The target is a HicB-like antitoxin domain-containing protein from Secundilactobacillus.

Target sequence: MAQRLVYPAIFDPTVMINRVQITVPDVPGVKVMGTTNEQAAQKAAEAVGKELVKSNDELPVPSTPGELKTKPGQTVSFIVLDLDEYRK

Starting nanobody, numbered sequentially along the chain: QVQLVESGGGSVQAGGSLRLSCAASGKAFSKLVVGWFRQAPGKEREGVAALIPSAGNTYYADSVKGRFTVSLDNAKNTVYLQMNSLKPEDTALYYCAAHEVAVLISLYEEPYDYWGQGTQVTVSA

Predicted starting complex, target first:
Amino acid sequence: MAQRLVYPAIFDPTVMINRVQITVPDVPGVKVMGTTNEQAAQKAAEAVGKELVKSNDELPVPSTPGELKTKPGQTVSFIVLDLDEYRK
Amino acid sequence: QVQLVESGGGSVQAGGSLRLSCAASGKAFSKLVVGWFRQAPGKEREGVAALIPSAGNTYYADSVKGRFTVSLDNAKNTVYLQMNSLKPEDTALYYCAAHEVAVLISLYEEPYDYWGQGTQVTVSA
């Protein structure tokens, strides 16, 4: 079975008009921007996958949604990826 | 192109159980991400549960965690919402929704492109 990873992500439509920024707190360095939630989510999954395959360290433990601090207008959804798609 | 049809709603006393069904045509659920939503009278529609059928990942709203379970029957191309320990607060019109973005599971409506007509669940005290 492919290894499926799930990380909570903060979706922020307030940073720029007609754009959505996504950050993934459990994977530092992931910040992407898209024109829709869907486009931004695809970019976020790619960024997470590329970041996580850089080392042999244990994968970050996903936070629960309640552990994430959000500002007004931000929402939490989940980014799902198959890490094997990013391994060589 | 994708059509979703819910069934299984009805009336039940508090503490009872119901199983909702969502049958899809036009595309297999293995190619979709599924959400269950509900709208109580006078309230905004809210996400209740979500499922990525191909991976089996699920997520539940805190208000239903432990009481509701989503599952999939690939042969029938049907997703189920098993609702146990029902409360009057669960009274609502329940919708099945789907989208094609396999990397996104969400309890928010915006990503979902396909919606069913809804099925009514009424829980009396």

All structures and outcomes described here were computed, with each effect judged from a predicted interface rather than measured.

Round 1 tested Pro111→Val in the binder's CDR3, where the proline only grazed the target's Glu38. The prediction was that binding went up, and the variant became the parent sequence. Valine lightly touched both Asn37 and Glu38 on the target's helix. Such faint contacts explain little, though replacing proline may also have let the loop settle more comfortably.

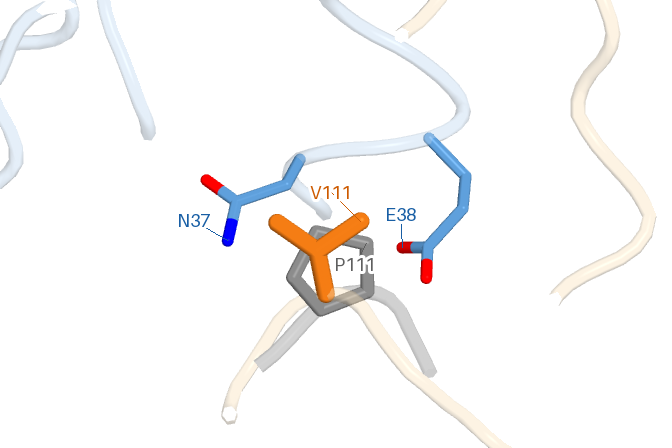
Pro111→Val beside target Asn37 and Glu38, with the old side chain gray, the new one orange and target residues blue. The close-ups each come from a single predicted structure, whose polar contacts are dashed; the text follows the consensus of the predictions, so the two can differ.

Round 2 tried Glu110→Lys next door. This glutamate had hydrogen-bonded to the target's Asn37 in the starting design but had no consistent partner in the parent sequence. The mutation seemed to leave predicted affinity where it was, and it was not kept. Lysine merely brushed Asn37. Indifference to a charge reversal suggested that this side chain contributed little.

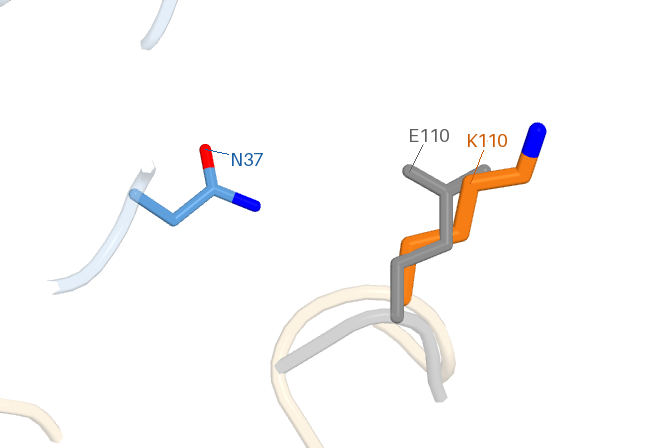
Glu110→Lys with target Asn37.

Round 3 made Val101→Asn, at a CDR3 residue that rested against the target's Glu38. The binder came out as a weaker predicted hit than the parent sequence. It could not be placed reliably on the target, so its contacts were unknown. Even glutamate has a nonpolar stem, which valine probably covered better than a polar amide could.

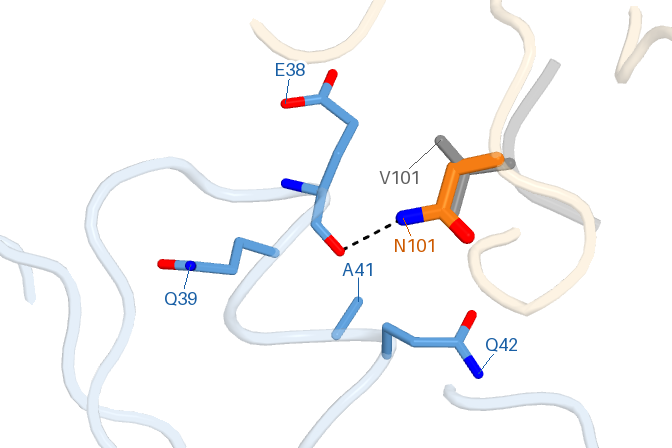
Val101→Asn with target Glu38, Gln39, Ala41 and Gln42.

Round 4 introduced Ser106→Leu in CDR3, where the serine hydrogen-bonded to Ser77 on a target strand. Predicted binding was far worse than that of the parent sequence, and no dependable binding arrangement emerged. Leucine has no hydroxyl to make that bond, and its extra bulk may have crowded the strand.

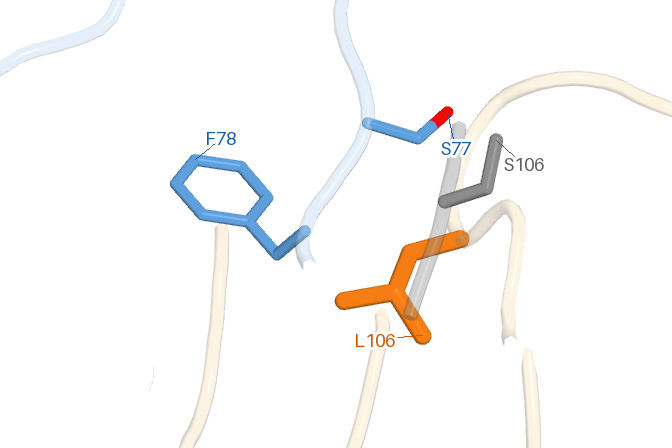
Ser106→Leu, laid onto the earlier design's pose, with target Ser77 and Phe78.

Round 5 examined Val103→Phe. This CDR3 valine nestled against Ala41, Gln42 and Ala45 of the target's helix, while its backbone hydrogen-bonded to that of the target's Val80. The computed verdict was that binding fell sharply. The model found no convincing position for the variant. A residue lodged between helix and strand probably had no room for an aromatic ring.

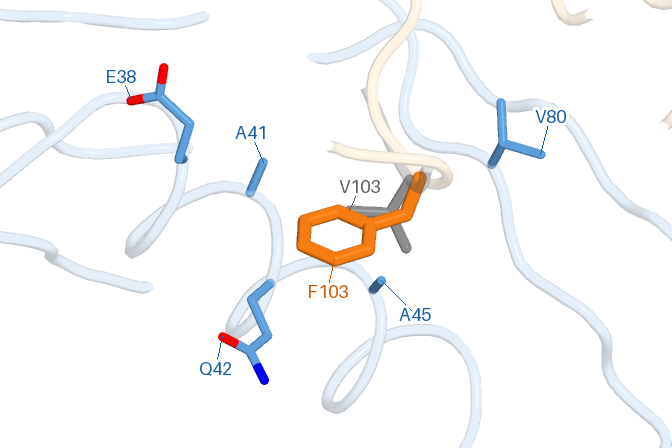
Val103→Phe with target Glu38, Ala41, Gln42, Ala45 and Val80.

Round 6 moved to CDR2 with Tyr59→Asn, replacing a ring that lay against the target's Pro65 and Phe78. This appeared to leave predicted affinity much lower, with the binder's placement uncertain. Proline and phenylalanine make good partners for a broad aromatic face, and the short, polar asparagine likely could not cover them.

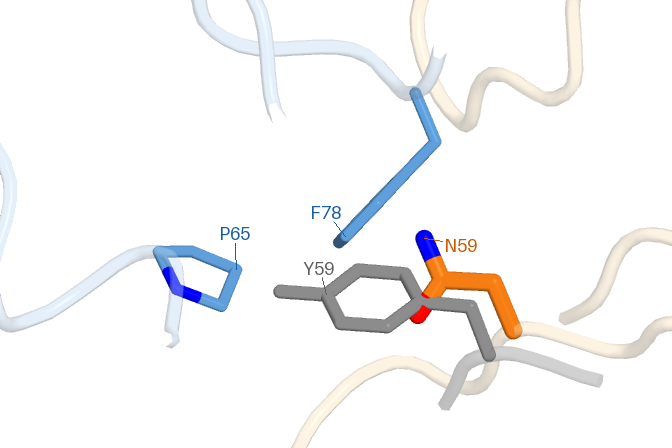
Tyr59→Asn with target Pro65 and Phe78.

Round 7 tested Ala102→Val, at a CDR3 position in only glancing contact with the target's Arg4 and Val80. The binder was a comparable predicted hit to the parent sequence, which was retained. Valine skimmed the same residues, so the added carbons apparently found nothing useful to bury against.

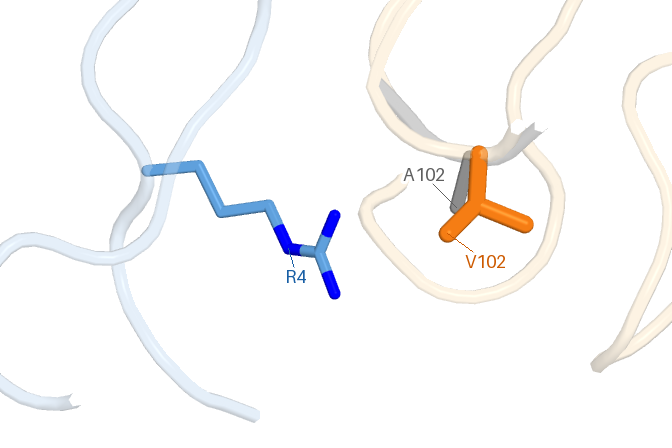
Ala102→Val with target Arg4.

Round 8 returned to the valine resting on the target's Glu38, with Val101→Lys. Modelled binding was far poorer than that of the parent sequence, and the complex was too uncertain to read. A positive charge near glutamate looks attractive on paper, but a salt bridge needs suitable geometry and must repay the cost of shedding water. Together with the asparagine result, this suggested a preference for a compact, nonpolar side chain.

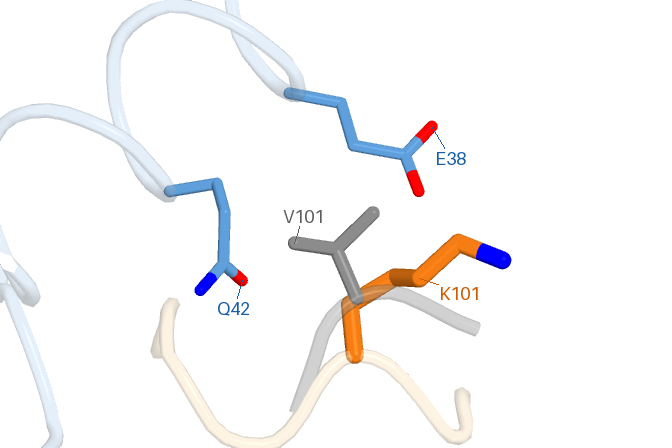
Val101→Lys with target Glu38 and Gln42.

Round 9 combined Ile52→Tyr + Ile105→Tyr. Ile52 in CDR2 leaned on the target's Val80, while Ile105 in CDR3 contacted the target's Phe78 through both its side chain and a backbone hydrogen bond. The call from the model was that binding dropped steeply, and it offered no trustworthy pose. The rings may have overfilled the space along the strand, but the loss could not be assigned to either mutation.

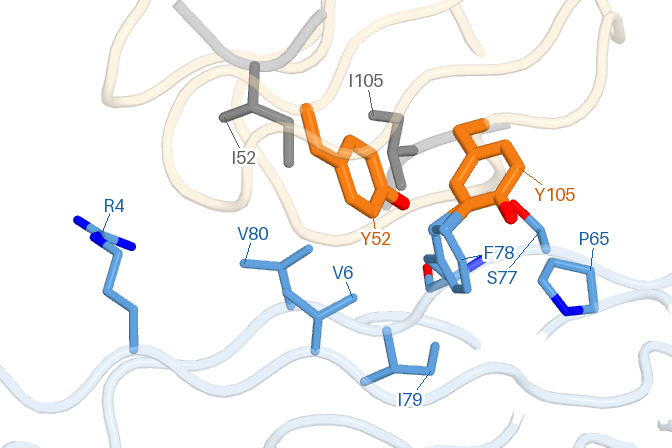
Ile52→Tyr + Ile105→Tyr with target Arg4, Val6, Pro65 and Ser77 through Val80.

Round 10 changed just one of those positions, with Ile105→Phe at the residue bonded to and leaning on the target's Phe78. Predicted affinity seemed to end up lower, again without a reliable placement. An aromatic neighbour was evidently no guarantee of stacking. The larger side chain may instead have hindered the close approach that backbone pairing requires.

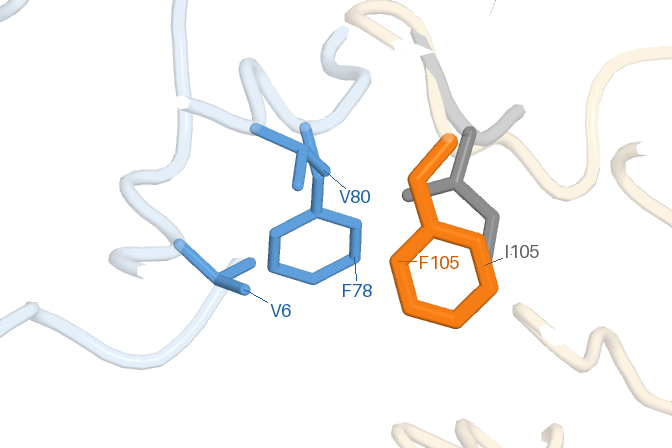
Ile105→Phe with target Val6, Phe78 and Val80.

Round 11 paired Ala102→Thr + Tyr108→Ile in CDR3. The alanine had skimmed the target's Arg4 and Val80, and the tyrosine had lain against its Thr75. This binder was a stronger predicted hit and became the parent sequence, carrying both mutations forward. Thr102 made no lasting contact, Ile108 still met Thr75, and the binder's Tyr59 lost touch with Pro65. These contacts did not explain the gain, and neither mutation could be credited alone.

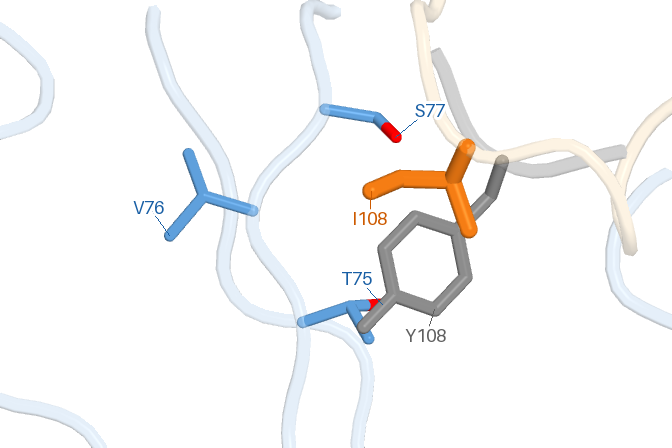
Tyr108→Ile with target Thr75, Val76 and Ser77.

Round 12 tried Ile105→Val. In this parent sequence, the isoleucine touched the target's Phe78 and Val80 and kept its backbone bond to Phe78. Computed binding was worse than that of the parent sequence, so isoleucine stayed. Valine preserved the bond but lost both side-chain contacts, while the binder's Leu104 gained one with Asn37. In this setting, removing a carbon probably gave up useful packing.

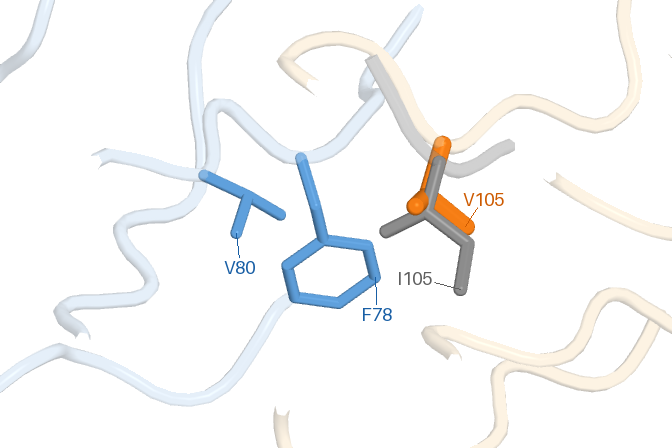
Ile105→Val with target Phe78 and Val80.

Round 13 made Ile52→Leu at the CDR2 residue leaning on the target's Val80. The prediction was that binding rose greatly, and this became the parent sequence. Leucine still touched Val80, and the visible changes lay elsewhere. The binder's Tyr59 regained Pro65, settled against Val76 and hydrogen-bonded to the Val76 backbone, while Ile105 stopped leaning on Phe78. Leucine is the same size as isoleucine but branches farther from the backbone, which may have let CDR2 seat itself better.

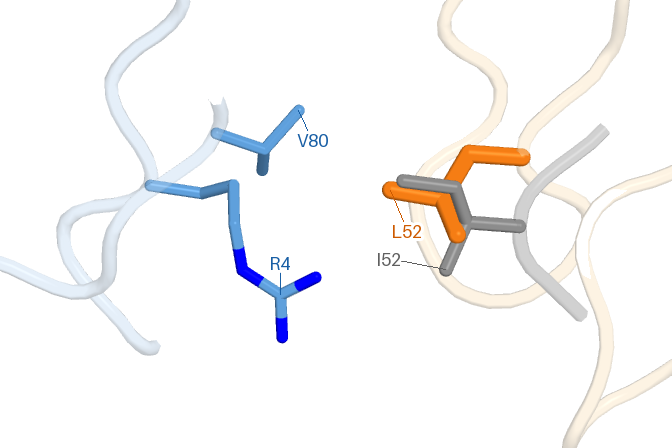
Ile52→Leu with target Arg4 and Val80.

Round 14 tested Asn57→Leu + Val103→Pro. Asn57 in CDR2 lightly touched the target's Arg4 and Val6, while Val103 sat against Ala41, Gln42 and Ala45 and paired with the Val80 backbone. The combination appeared to leave modelled affinity far lower and was dropped. Leu57 made firmer contact with Val6 and reached Val80. Pro103 kept the backbone bond but lost Ala41, and the binder's Val101 and Ile108 came away from Glu38 and Phe11, respectively. Proline may have distorted CDR3, although neither mutation was tested alone.

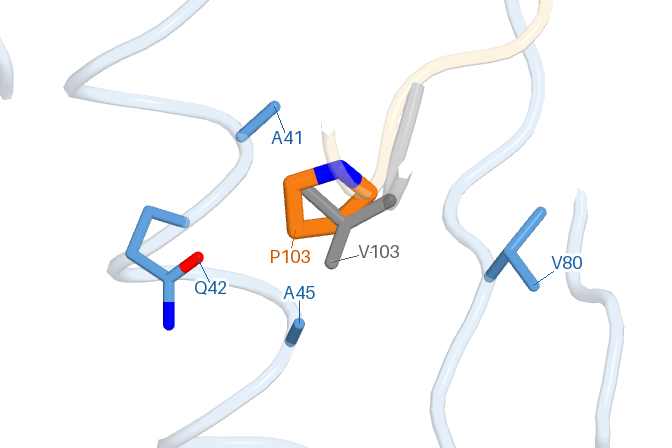
Val103→Pro with target Ala41, Gln42, Ala45 and Val80.

Round 15 repeated Ile105→Val, now with Leu52 in place. Here the isoleucine was bonded to the target's Phe78 backbone, but its side chain leaned only on Val80. The binder was a stronger predicted hit and became the parent sequence. Valine kept the bond and gave up Val80, while the binder's Val111 settled against Glu38. The same mutation had hurt in round 12, so its effect depended on position 52. With both side chains next to Val80, leucine may have made the longer residue at 105 unnecessary or slightly crowded.

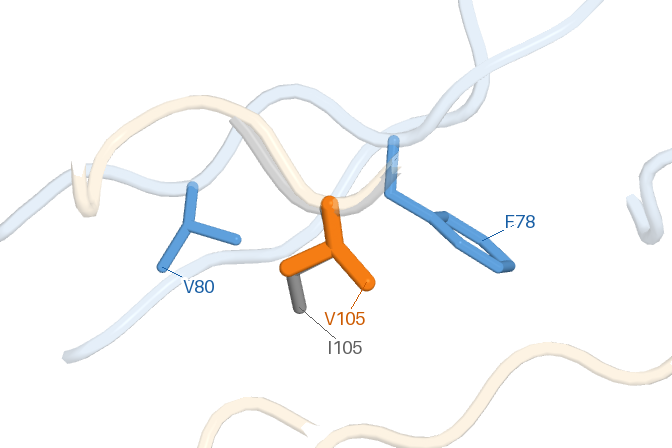
Ile105→Val with target Phe78 and Val80.

Round 16 combined Ser54→Ile + Ile108→Tyr. The CDR2 serine just grazed the target's Arg4, and Ile108 by now rested on its Phe11. Predicted binding was far worse than that of the parent sequence. Ile54 still only grazed Arg4, Tyr108 lay on Thr75 instead of Phe11, and the binder shifted, costing Tyr59 its contact with Pro65 and its whole hold on Val76. This was consistent with isoleucine suiting position 108 better, but Ser54→Ile could also have been responsible.

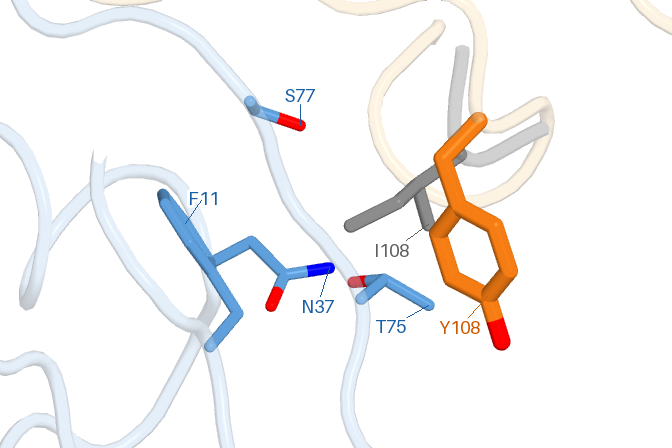
Ile108→Tyr with target Phe11, Asn37, Thr75 and Ser77.

Round 17 tried Ser106→Phe at the serine hydrogen-bonded to the target's Ser77. The computed verdict was that binding went down heavily, with no credible pose, and the mutation was not kept. Like leucine earlier, phenylalanine removed the hydroxyl and added bulk. Either could have done the damage, and both results pointed toward a small, polar residue here.

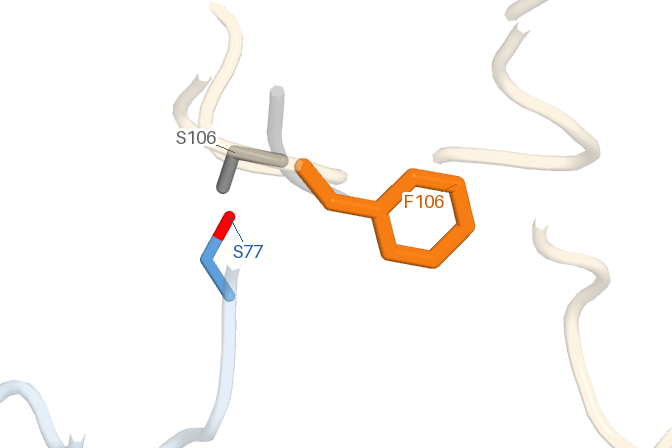
Ser106→Phe with target Ser77.

The best design was the one from round 15, carrying Ile52→Leu + Ala102→Thr + Ile105→Val + Tyr108→Ile + Pro111→Val. It had a confidently modelled interface and was predicted to bind far better than the starting nanobody.

Its sequence was: QVQLVESGGGSVQAGGSLRLSCAASGKAFSKLVVGWFRQAPGKEREGVAALLPSAGNTYYADSVKGRFTVSLDNAKNTVYLQMNSLKPEDTALYYCAAHEVTVLVSLIEEVYDYWGQGTQVTVSA

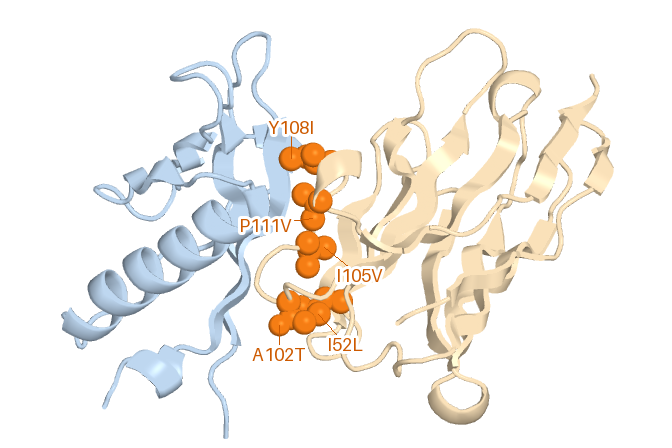
The whole final complex, with the target pale blue, the binder pale orange and side chains that differ from the start as orange spheres.

Overall, the predictions favored a CDR3 that paired with the target's strand while laying modest nonpolar side chains against the adjoining helix. The binder's Val103 and Val105 made backbone hydrogen bonds to the target's Val80 and Phe78, and the small, polar Ser106 bonded to Ser77. Along the target's helix, from Asn37 to Ala45, the contacts came from Val101, Val103, Leu104 and Val111, with Leu104 and Ile108 also reaching the target's Phe11. In CDR2, the favored residues were leucine at 52, against the target's Val80, and tyrosine at 59, whose ring covered Pro65, Val76 and Phe78 and whose hydroxyl could reach the Val76 backbone. Valine was preferred at 105 only once Leu52 was present.

The predictions argued against asparagine or lysine at binder position 101, aromatic rings at 103 or 105, large hydrophobic residues at 106, and trading the ring at 59 for a small amide. Positions 102 and 110 seemed tolerant of the changes tried, while the binder's Asp113 remained near the like-charged Glu38 of the target and went untested. What this target appeared to reward was a close fit of aliphatic side chains around intact backbone pairing, supported by a well-placed serine and tyrosine.